Target, the ribbon-helix-helix domain-containing protein from Acetobacter: MSAHLRKRSLILSGHDTSVALEPEFWRVLEDMARQHQQPLPVLVAQMDTERPPFQSLASFLRVQTVLWLQKQPAAHPTETSA

Starting binder, a nanobody numbered sequentially along the chain: QVQLVESGGGLVRTGGSLRLSCAASGSTLGVYTAKWYRQAPGLQREWIATIYYDGSTKYASSVEGRFTGSRENEETVYLYLNNLEPEDTAVYYCEVKVPVELRSYWGQGTQVTVSS

Backbone model:
């Protein structure tokens, strides 16, 4: 296992599930959870209901973090003249 | 912002077929899961099908084998209704869920009426 991966255990639809993601992705998921005022396990469980059956949860979550970052207004820097 | 329009409903005889469509404007369905529901008069809204953004599908047992969902393109999904029965008479709704927003968008519905 890569030393960069961090594993967390979650209960999803009544089942114990272990997910390994790099810390960068966990940080974004935590920010998403804060913005939605939900605990991280609750956010992940809600998003998992929309995961295609053949996509791994780790892959799904990584994709969702990228899509969320692309939509964030705070990530839009002010332009400056050259 | 997603705006949805269902279409393809109508009057059809028992044993007939229809194709419903759910079209998004202002966004693409390619990154969203689409779900189909129906509501008969006096009854609760019933989930009938899910079309995931990778094209995979799930169905309620009441329609499995008769109804087929598919993704046409990034803006449109279909629900094929085959071997229709009078009990399938309902308003059919499309819902698009956006996972990162924990939010749903709904269309206005399309009426399906199945005559004996």
């Amino acid at each position: 296992m890569s030393a960069h991966l961090r594993k967390r255990s979650l209960i999803l639809s009544g089942h114990d599930t272990s997910v390994a993601l790099e810390p960068e992705f966990w940080r974004v998921l935590e920010d998403m959870a804060r913005q939605h005022q939900q605990p991280l396990p609750v956010l992940v469980a809600q998003m998992d209901t929309e995961r295609p059956p053949f996509q791994s949860l780790a892959s799904f979550l990584r994709v969702q973090t990228v899509l969320w970052l692309q939509k964030q207004p705070a990530a839009h820097p002010t332009e400056t003249s050259a | 912002q997603v705006q949805l329009v269902e279409s393809g409903g109508g009057l059809v005889r028992t044993g007939g077929s229809l194709r419903l469509s759910c079209a998004a404007s202002g966004s693409t369905l390619g990154v969203y899961t689409a779900k189909w529901y129906r509501q008969a008069p006096g009854l609760q809204r019933e989930w009938i099908a899910t079309i995931y953004y990778d094209g995979s599908t799930k169905y309620a047992s009441s329609v499995e084998g008769r109804f087929t969902g598919s993704r046409e393109n990034e803006e449109t999904v279909y629900l094929y209704l085959n071997n229709l029965e009078p009990e399938d008479t309902a308003v059919y709704y499309c819902e698009v869920k956006v996972p990162v927003e924990l939010r749903s968008y709904w269309g206005q519905g399309t009426q399906v009426t199945v005559s004996s």

Nobody has made or tested any binder described here; the structures are computed models, and the effects on binding are predictions too.

Trial 1 is Tyr52Phe, in the second binding loop, CDR2. Tyr52 lies against the target's Arg51, Pro52 and Pro53, in the loop that follows one of its helices. The replacement keeps the aromatic ring and removes the hydroxyl. The variant is predicted to bind about as well as the starting design, which stays the current lead. Phe52 keeps all three contacts and also touches the target's Glu50. The ring probably matters more here than the hydroxyl, which makes no hydrogen bond to the target in the model.

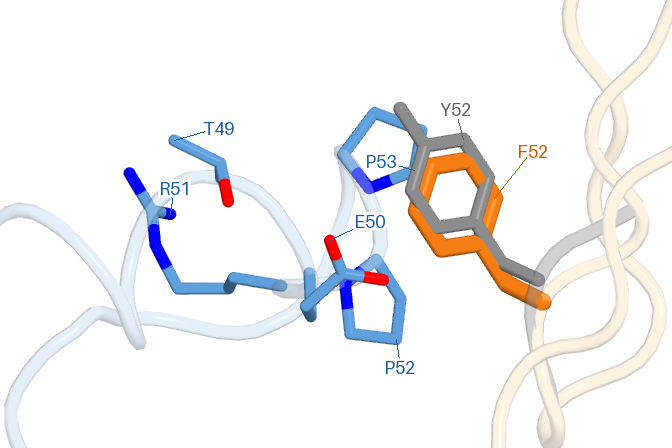
Tyr52Phe in close-up, with the old side chain in gray, the new one in orange and the target's Glu50, Arg51, Pro52 and Pro53 in blue. Dashes in these pictures mark polar contacts in a single prediction; the discussion ignores those that don't recur across predictions.

Trial 2 moves to CDR3 with Pro99Ile. Pro99 is a compact, rigid residue whose only target contact is Glu50. Isoleucine is also nonpolar, but its side chain is longer and more flexible. This variant is predicted to bind far better, and it becomes the current lead. Ile99 still touches Glu50 and now reaches the target's Phe60 and Gln64 as well. In CDR1, the binder's Thr33 gains a hydrogen bond to Glu50. A likely reason is the larger greasy surface that isoleucine offers to Phe60, though the new Thr33 bond may contribute.

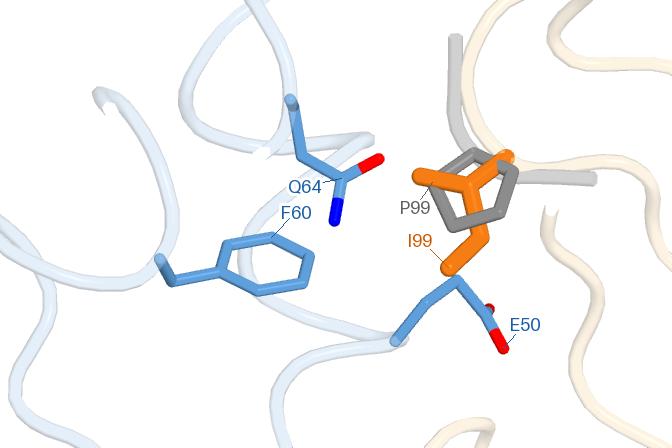
Pro99Ile in close-up, shown with the target's Glu50, Phe60 and Gln64.

Trial 3 is Lys97Asn, also in CDR3. Lys97 rests against the target's Glu50 and forms a salt bridge with it, pairing positive charge with negative. Asparagine is shorter and uncharged. The prediction barely moves: the variant is expected to bind about as well as the current lead, which is kept. Asn97 still touches Glu50, but the salt bridge is gone. Perhaps the loss is tolerated because another binder lysine, Lys35 in CDR1, also forms a salt bridge with Glu50.

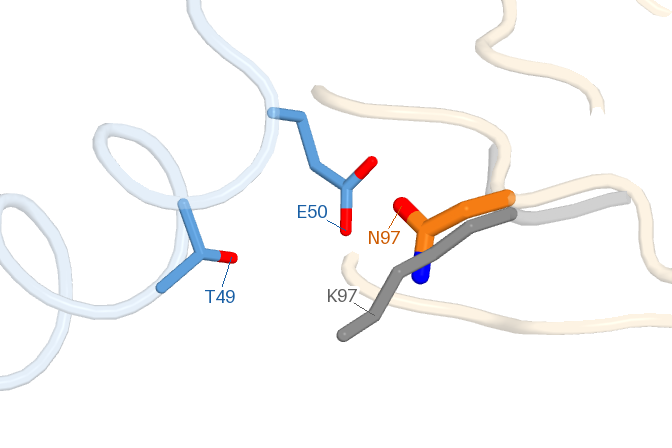
Lys97Asn in close-up, shown with the target's Thr49 and Glu50.

Trial 4 returns to CDR2 with Tyr52Asn. In the current lead, Tyr52 touches the target's Glu50, Arg51, Pro52 and Pro53. Asparagine swaps the broad ring for a small polar side chain. The variant is predicted to bind worse, so the current lead stands. Only the contact with Pro52 remains. The loss fits asparagine's smaller size and lack of an aromatic face to lay against the prolines.

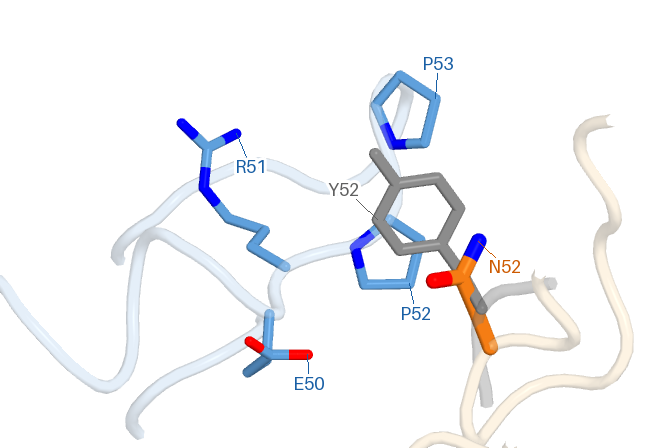
Tyr52Asn in close-up, shown with the target's Glu50, Arg51, Pro52 and Pro53.

Trial 5 tests Tyr52Pro at the same position, with the same four target contacts at stake. Proline is nonpolar but small, and it restricts the backbone. This replacement is predicted to bind far worse, and it is not carried forward. The model finds no reliable placement for the variant on the target, so there are no new contacts to interpret. Losing the ring and stiffening the loop could both play a part.

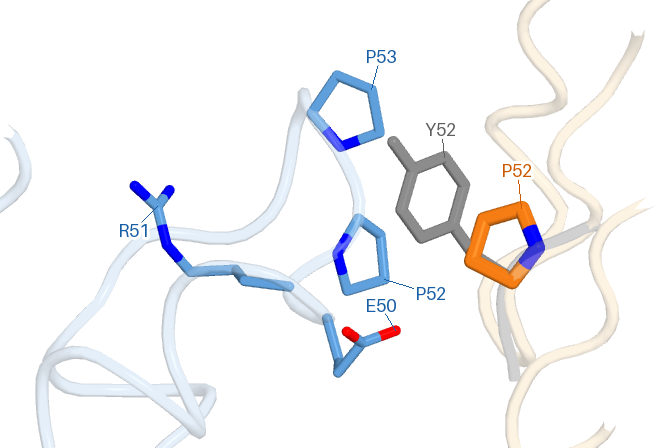
Tyr52Pro in close-up, with the variant laid onto the earlier design's pose beside the target's Glu50, Arg51, Pro52 and Pro53.

Trial 6 is Val100Ile, next to Ile99 in CDR3. Val100 touches the target's Met32 and Trp68, while its backbone makes a hydrogen bond to His36. Isoleucine has the same branched, nonpolar character with one more carbon. The variant is predicted to bind better and becomes the current lead. Ile100 keeps those contacts and the backbone bond, and adds Gln64 and Lys71. The extra carbon probably fills space beside the helices that valine leaves open.

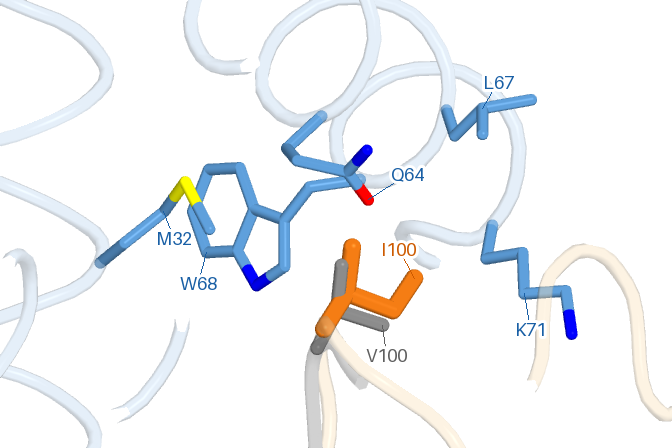
Val100Ile in close-up, shown with the target's Met32, Gln64, Leu67, Trp68 and Lys71.

Trial 7 is Ser56Thr, at the edge of CDR2. Ser56 only grazes the target's Pro52 and Pro53. Threonine retains the hydroxyl and adds a methyl group. Predicted binding is essentially unchanged, and the current lead stays in place. Thr56 makes a firmer contact with Pro53, but one small contact at the margin apparently adds little.

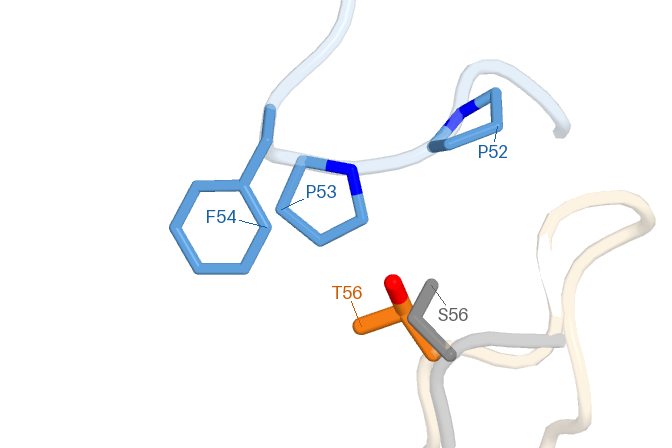
Ser56Thr in close-up, shown with the target's Pro52, Pro53 and Phe54.

Trial 8 is Tyr53Phe, beside Tyr52 in CDR2. Tyr53 lies against the target's Pro52 and Phe60 and makes a hydrogen bond to Gln55. As in the first trial, the replacement keeps the ring and removes the hydroxyl. Here the variant is predicted to bind worse, and the current lead is retained. Phe53 holds on to Pro52 and Phe60 but loses the bond to Gln55. That missing bond is the plainest explanation, and it sets this tyrosine apart from its neighbor.

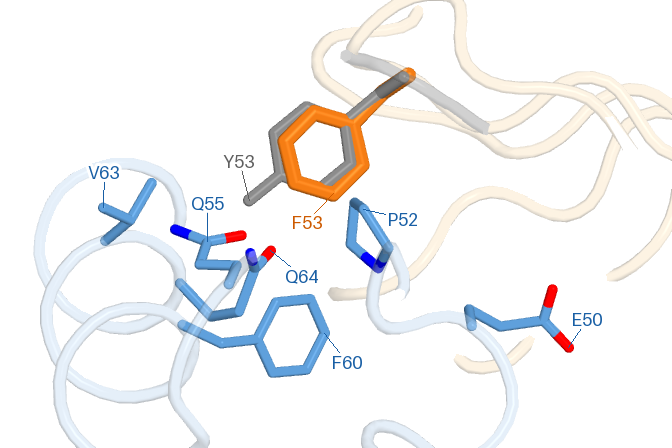
Tyr53Phe in close-up, shown with the target's Glu50, Pro52, Gln55, Phe60, Val63 and Gln64.

Trial 9 is Leu102Tyr, toward the end of CDR3. Leu102 touches the target's His36, Leu43 and Gln46. Tyrosine is larger and aromatic, and carries a hydroxyl. The variant is predicted to bind about equally well, so the current lead does not change. Tyr102 touches only Gln46, and the changes spread further. Ile99 and Ile100 lose contact with Gln64, and Ile100 loses its backbone bond to His36. In exchange, Tyr53 gains Val63 and Leu67, and the binder's Glu74 forms a salt bridge with the target's Lys71. These gains may offset the losses.

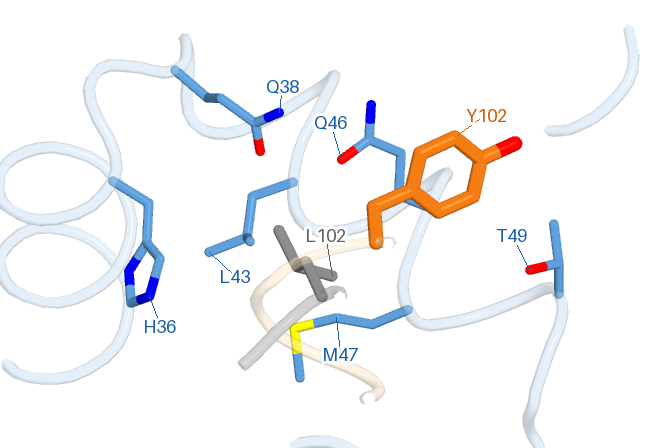
Leu102Tyr in close-up, shown with the target's His36, Gln38, Leu43, Gln46, Met47 and Thr49.

Trial 10 is Tyr53Glu. The tyrosine's contacts with the target's Pro52 and Phe60, and its hydrogen bond to Gln55, are again in question. Glutamate brings a negative charge and no ring. The variant is predicted to bind worse, and the current lead holds. Glu53 touches only Pro52, and at a distance Leu102 loses Gln46. A charged side chain is probably a poor substitute for an aromatic one beside Phe60.

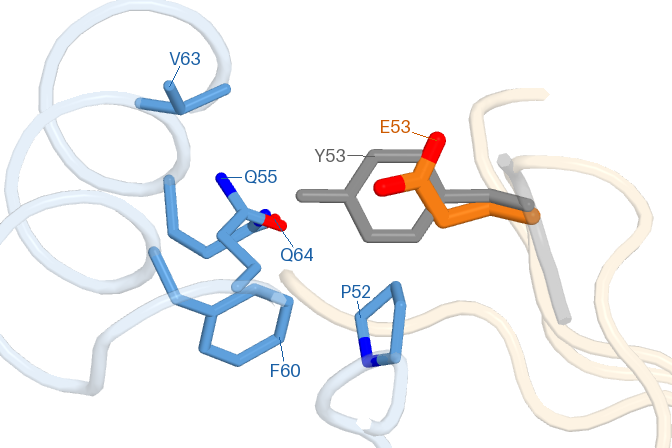
Tyr53Glu in close-up, shown with the target's Pro52, Gln55, Phe60, Val63 and Gln64.

Trial 11 is Leu102Asn, which puts a smaller, polar side chain where leucine meets the target's His36, Leu43 and Gln46. Predicted binding again stays about level, and the current lead is kept. Asn102 touches only Gln46. The wider changes match those seen with tyrosine: Ile99 and Ile100 lose the same contacts, while Tyr53 and Glu74 make the same new ones. Since two very different side chains give the same pattern, the compensation probably comes from this wider shift rather than from residue 102 itself.

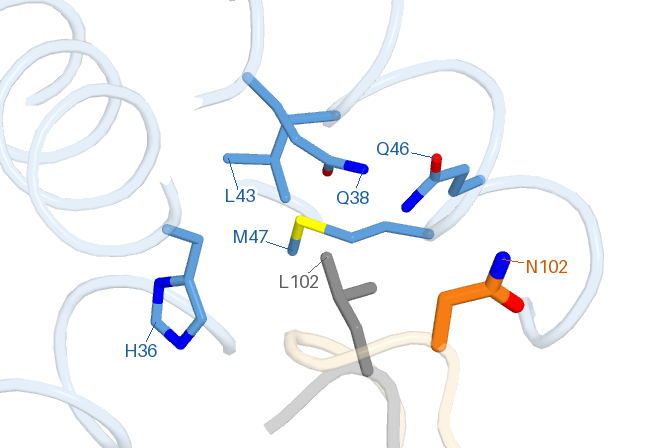
Leu102Asn in close-up, shown with the target's His36, Gln38, Leu43, Gln46 and Met47.

Trial 12 is Tyr52Thr. Once more, the ring touching the target's Glu50, Arg51, Pro52 and Pro53 is exchanged, this time for a short side chain with a hydroxyl and a methyl group. The variant is predicted to bind far worse and is set aside. The model gives no dependable placement, so the contacts cannot show why. The result is at least consistent with a need for a large aromatic group.

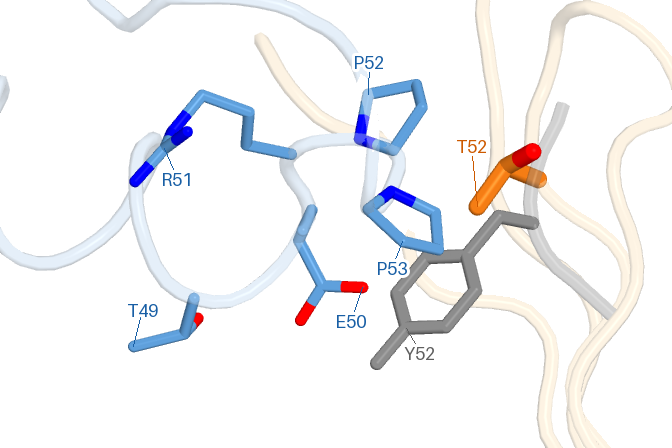
Tyr52Thr in close-up, shown with the target's Thr49, Glu50, Arg51, Pro52 and Pro53.

Trial 13 is Tyr53Gly, which removes the side chain that meets the target's Pro52 and Phe60 and bonds to Gln55. The variant is predicted to bind far worse, leaving the current lead in place. Gly53 keeps no lasting contact with the target. With no side chain, it can replace neither the ring nor the hydrogen bond, and glycine's added flexibility may also loosen the loop.

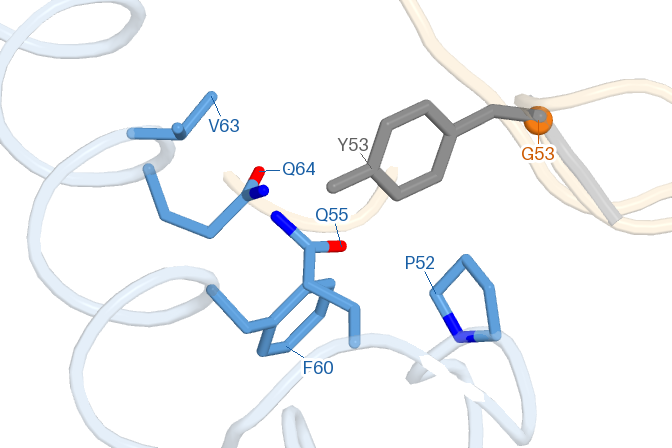
Tyr53Gly in close-up, shown with the target's Pro52, Gln55, Phe60, Val63 and Gln64.

Trial 14 is Tyr52Gln. Glutamine is longer than asparagine and can form hydrogen bonds, but it has no ring to set against the target's Glu50, Arg51, Pro52 and Pro53. It is predicted to bind far worse, and the current lead remains. Gln52 touches Pro52 and makes a hydrogen bond to the backbone of Arg51. That bond evidently does not make up for the lost aromatic surface. The contacts do not explain why glutamine fares worse than asparagine did.

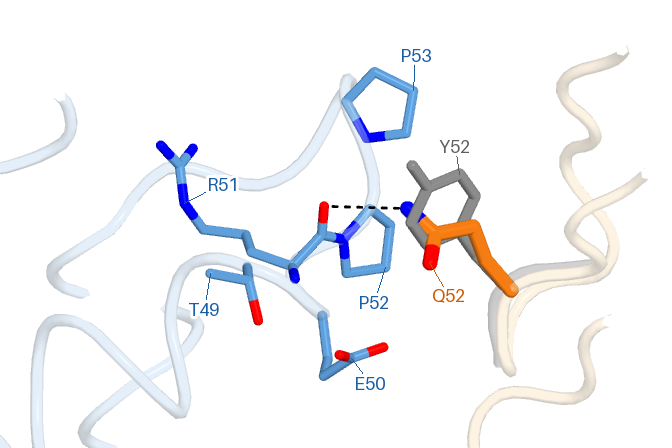
Tyr52Gln in close-up, shown with the target's Thr49, Glu50, Arg51, Pro52 and Pro53.

Trial 15 is Val31Leu, in CDR1. Val31 touches a single target residue, Leu67. Leucine is also nonpolar and one carbon larger. The variant is predicted to bind better, and it becomes the current lead. Leu31 still touches only Leu67, while Leu102 gains a contact with the target's Met47. A fuller greasy contact with Leu67 is a plausible reason, but the contact list alone does not settle it.

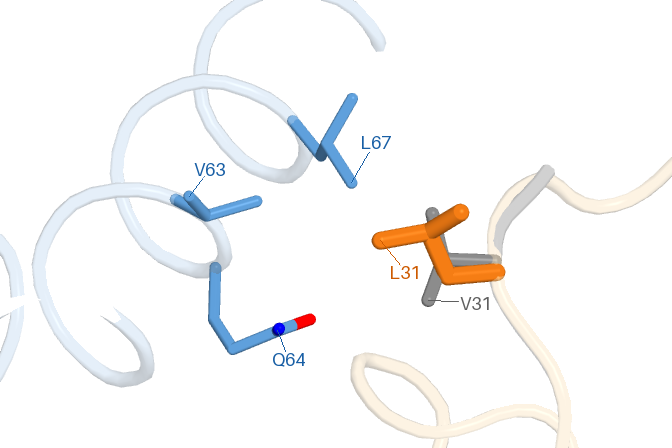
Val31Leu in close-up, shown with the target's Val63, Gln64 and Leu67.

Trial 16 is Thr28Ser, also in CDR1. Thr28 reaches the target's Lys71 through a hydrogen bond from its backbone, not its side chain. Serine keeps the hydroxyl and drops a methyl group. Predicted binding is about the same, and the current lead is unchanged. Ser28 comes only marginally close to Lys71, and the backbone bond is no longer seen. This contact at the rim seems to carry little weight.

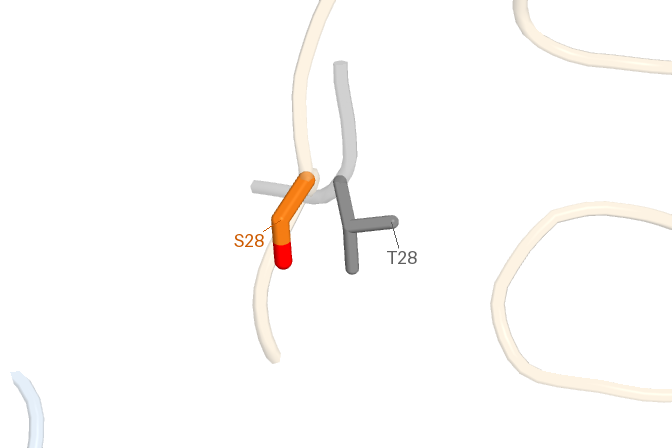
Thr28Ser in close-up, with no target residue near enough to be drawn.

Trial 17 repeats Ser56Thr, now with Leu31 in the background. Ser56 still makes only slight contact with the target's Pro52 and Pro53. The variant is again predicted to bind about as well as the current lead, which is kept. Thr56 now touches Pro53 and Phe54. Even with two contacts, the added methyl group appears to bring little at this edge.

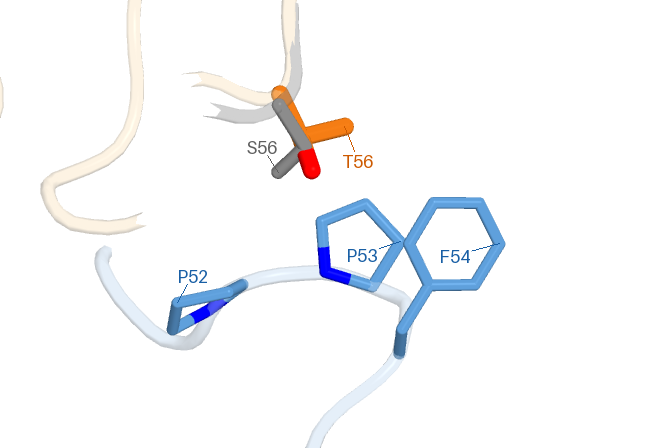
Ser56Thr in close-up, in the design that carries Leu31, shown with the target's Pro52, Pro53 and Phe54.

Trial 18 is Arg103Lys, at the end of CDR3. Arg103 has no lasting contact with the target, and lysine preserves its positive charge. Predicted binding is about the same, so the current lead stays. Lys103 makes no lasting contact either, which fits the lack of any clear effect.

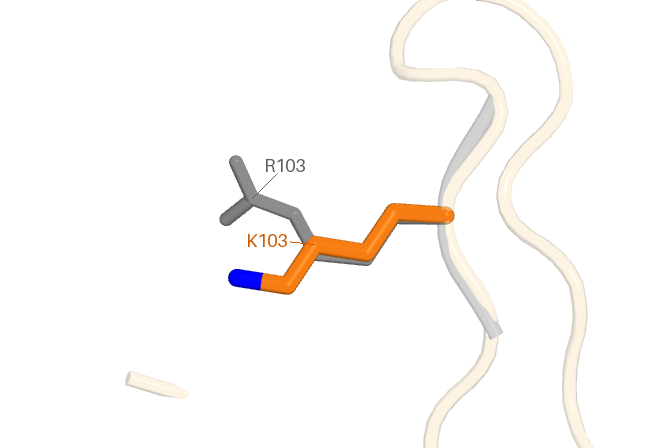
Arg103Lys in close-up, with no target residue near enough to be drawn.

The trials end here, and the best design is the one from trial 15. It carries Pro99Ile, Val100Ile and Val31Leu, and is predicted to bind far better than the starting nanobody.

Final nanobody: QVQLVESGGGLVRTGGSLRLSCAASGSTLGLYTAKWYRQAPGLQREWIATIYYDGSTKYASSVEGRFTGSRENEETVYLYLNNLEPEDTAVYYCEVKVIIELRSYWGQGTQVTVSS

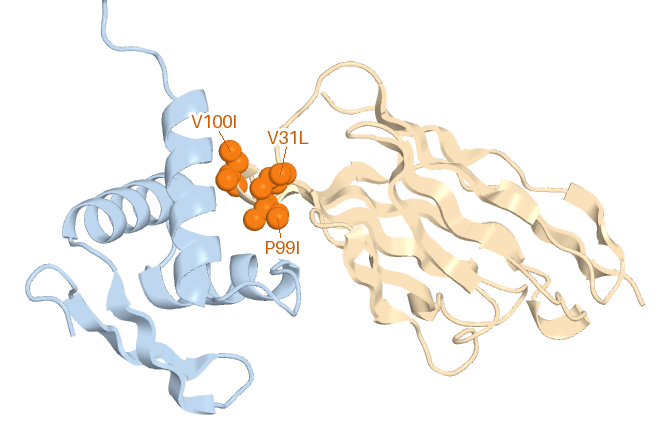
The whole final complex, with the target in pale blue, the binder in pale orange and the side chains that differ from the start as orange spheres.

What does this target want from a binder? At position 52, the predictions favor an aromatic side chain against Arg51, Pro52 and Pro53. Tyrosine and phenylalanine come out level, while asparagine, glutamine, threonine and proline all fare worse. Position 53 is more demanding. It favors tyrosine, whose ring meets Pro52 and Phe60 and whose hydrogen bond reaches Gln55. Phenylalanine, glutamate and glycine each lose something there, glycine most of all.

Along the target's helices, the predictions favor well-filled nonpolar contacts: isoleucine at 99 near Phe60, isoleucine at 100 near Trp68, and leucine at 31 on Leu67. The step from proline to isoleucine at 99 is the largest single gain, though its new Thr33 bond arrives with it. Position 102 is more forgiving, perhaps because the interface can rearrange around it.

Glu50 offers a negative charge for a binder lysine. Lys35 and Lys97 both pair with it, but Lys97 appears dispensable on its own, and Lys35 was never varied. Small changes at 28, 56 and 103 make little predicted difference. The main things to avoid are small, polar or backbone-stiffening replacements at 52, and any replacement at 53 that gives up the ring or the bond to Gln55.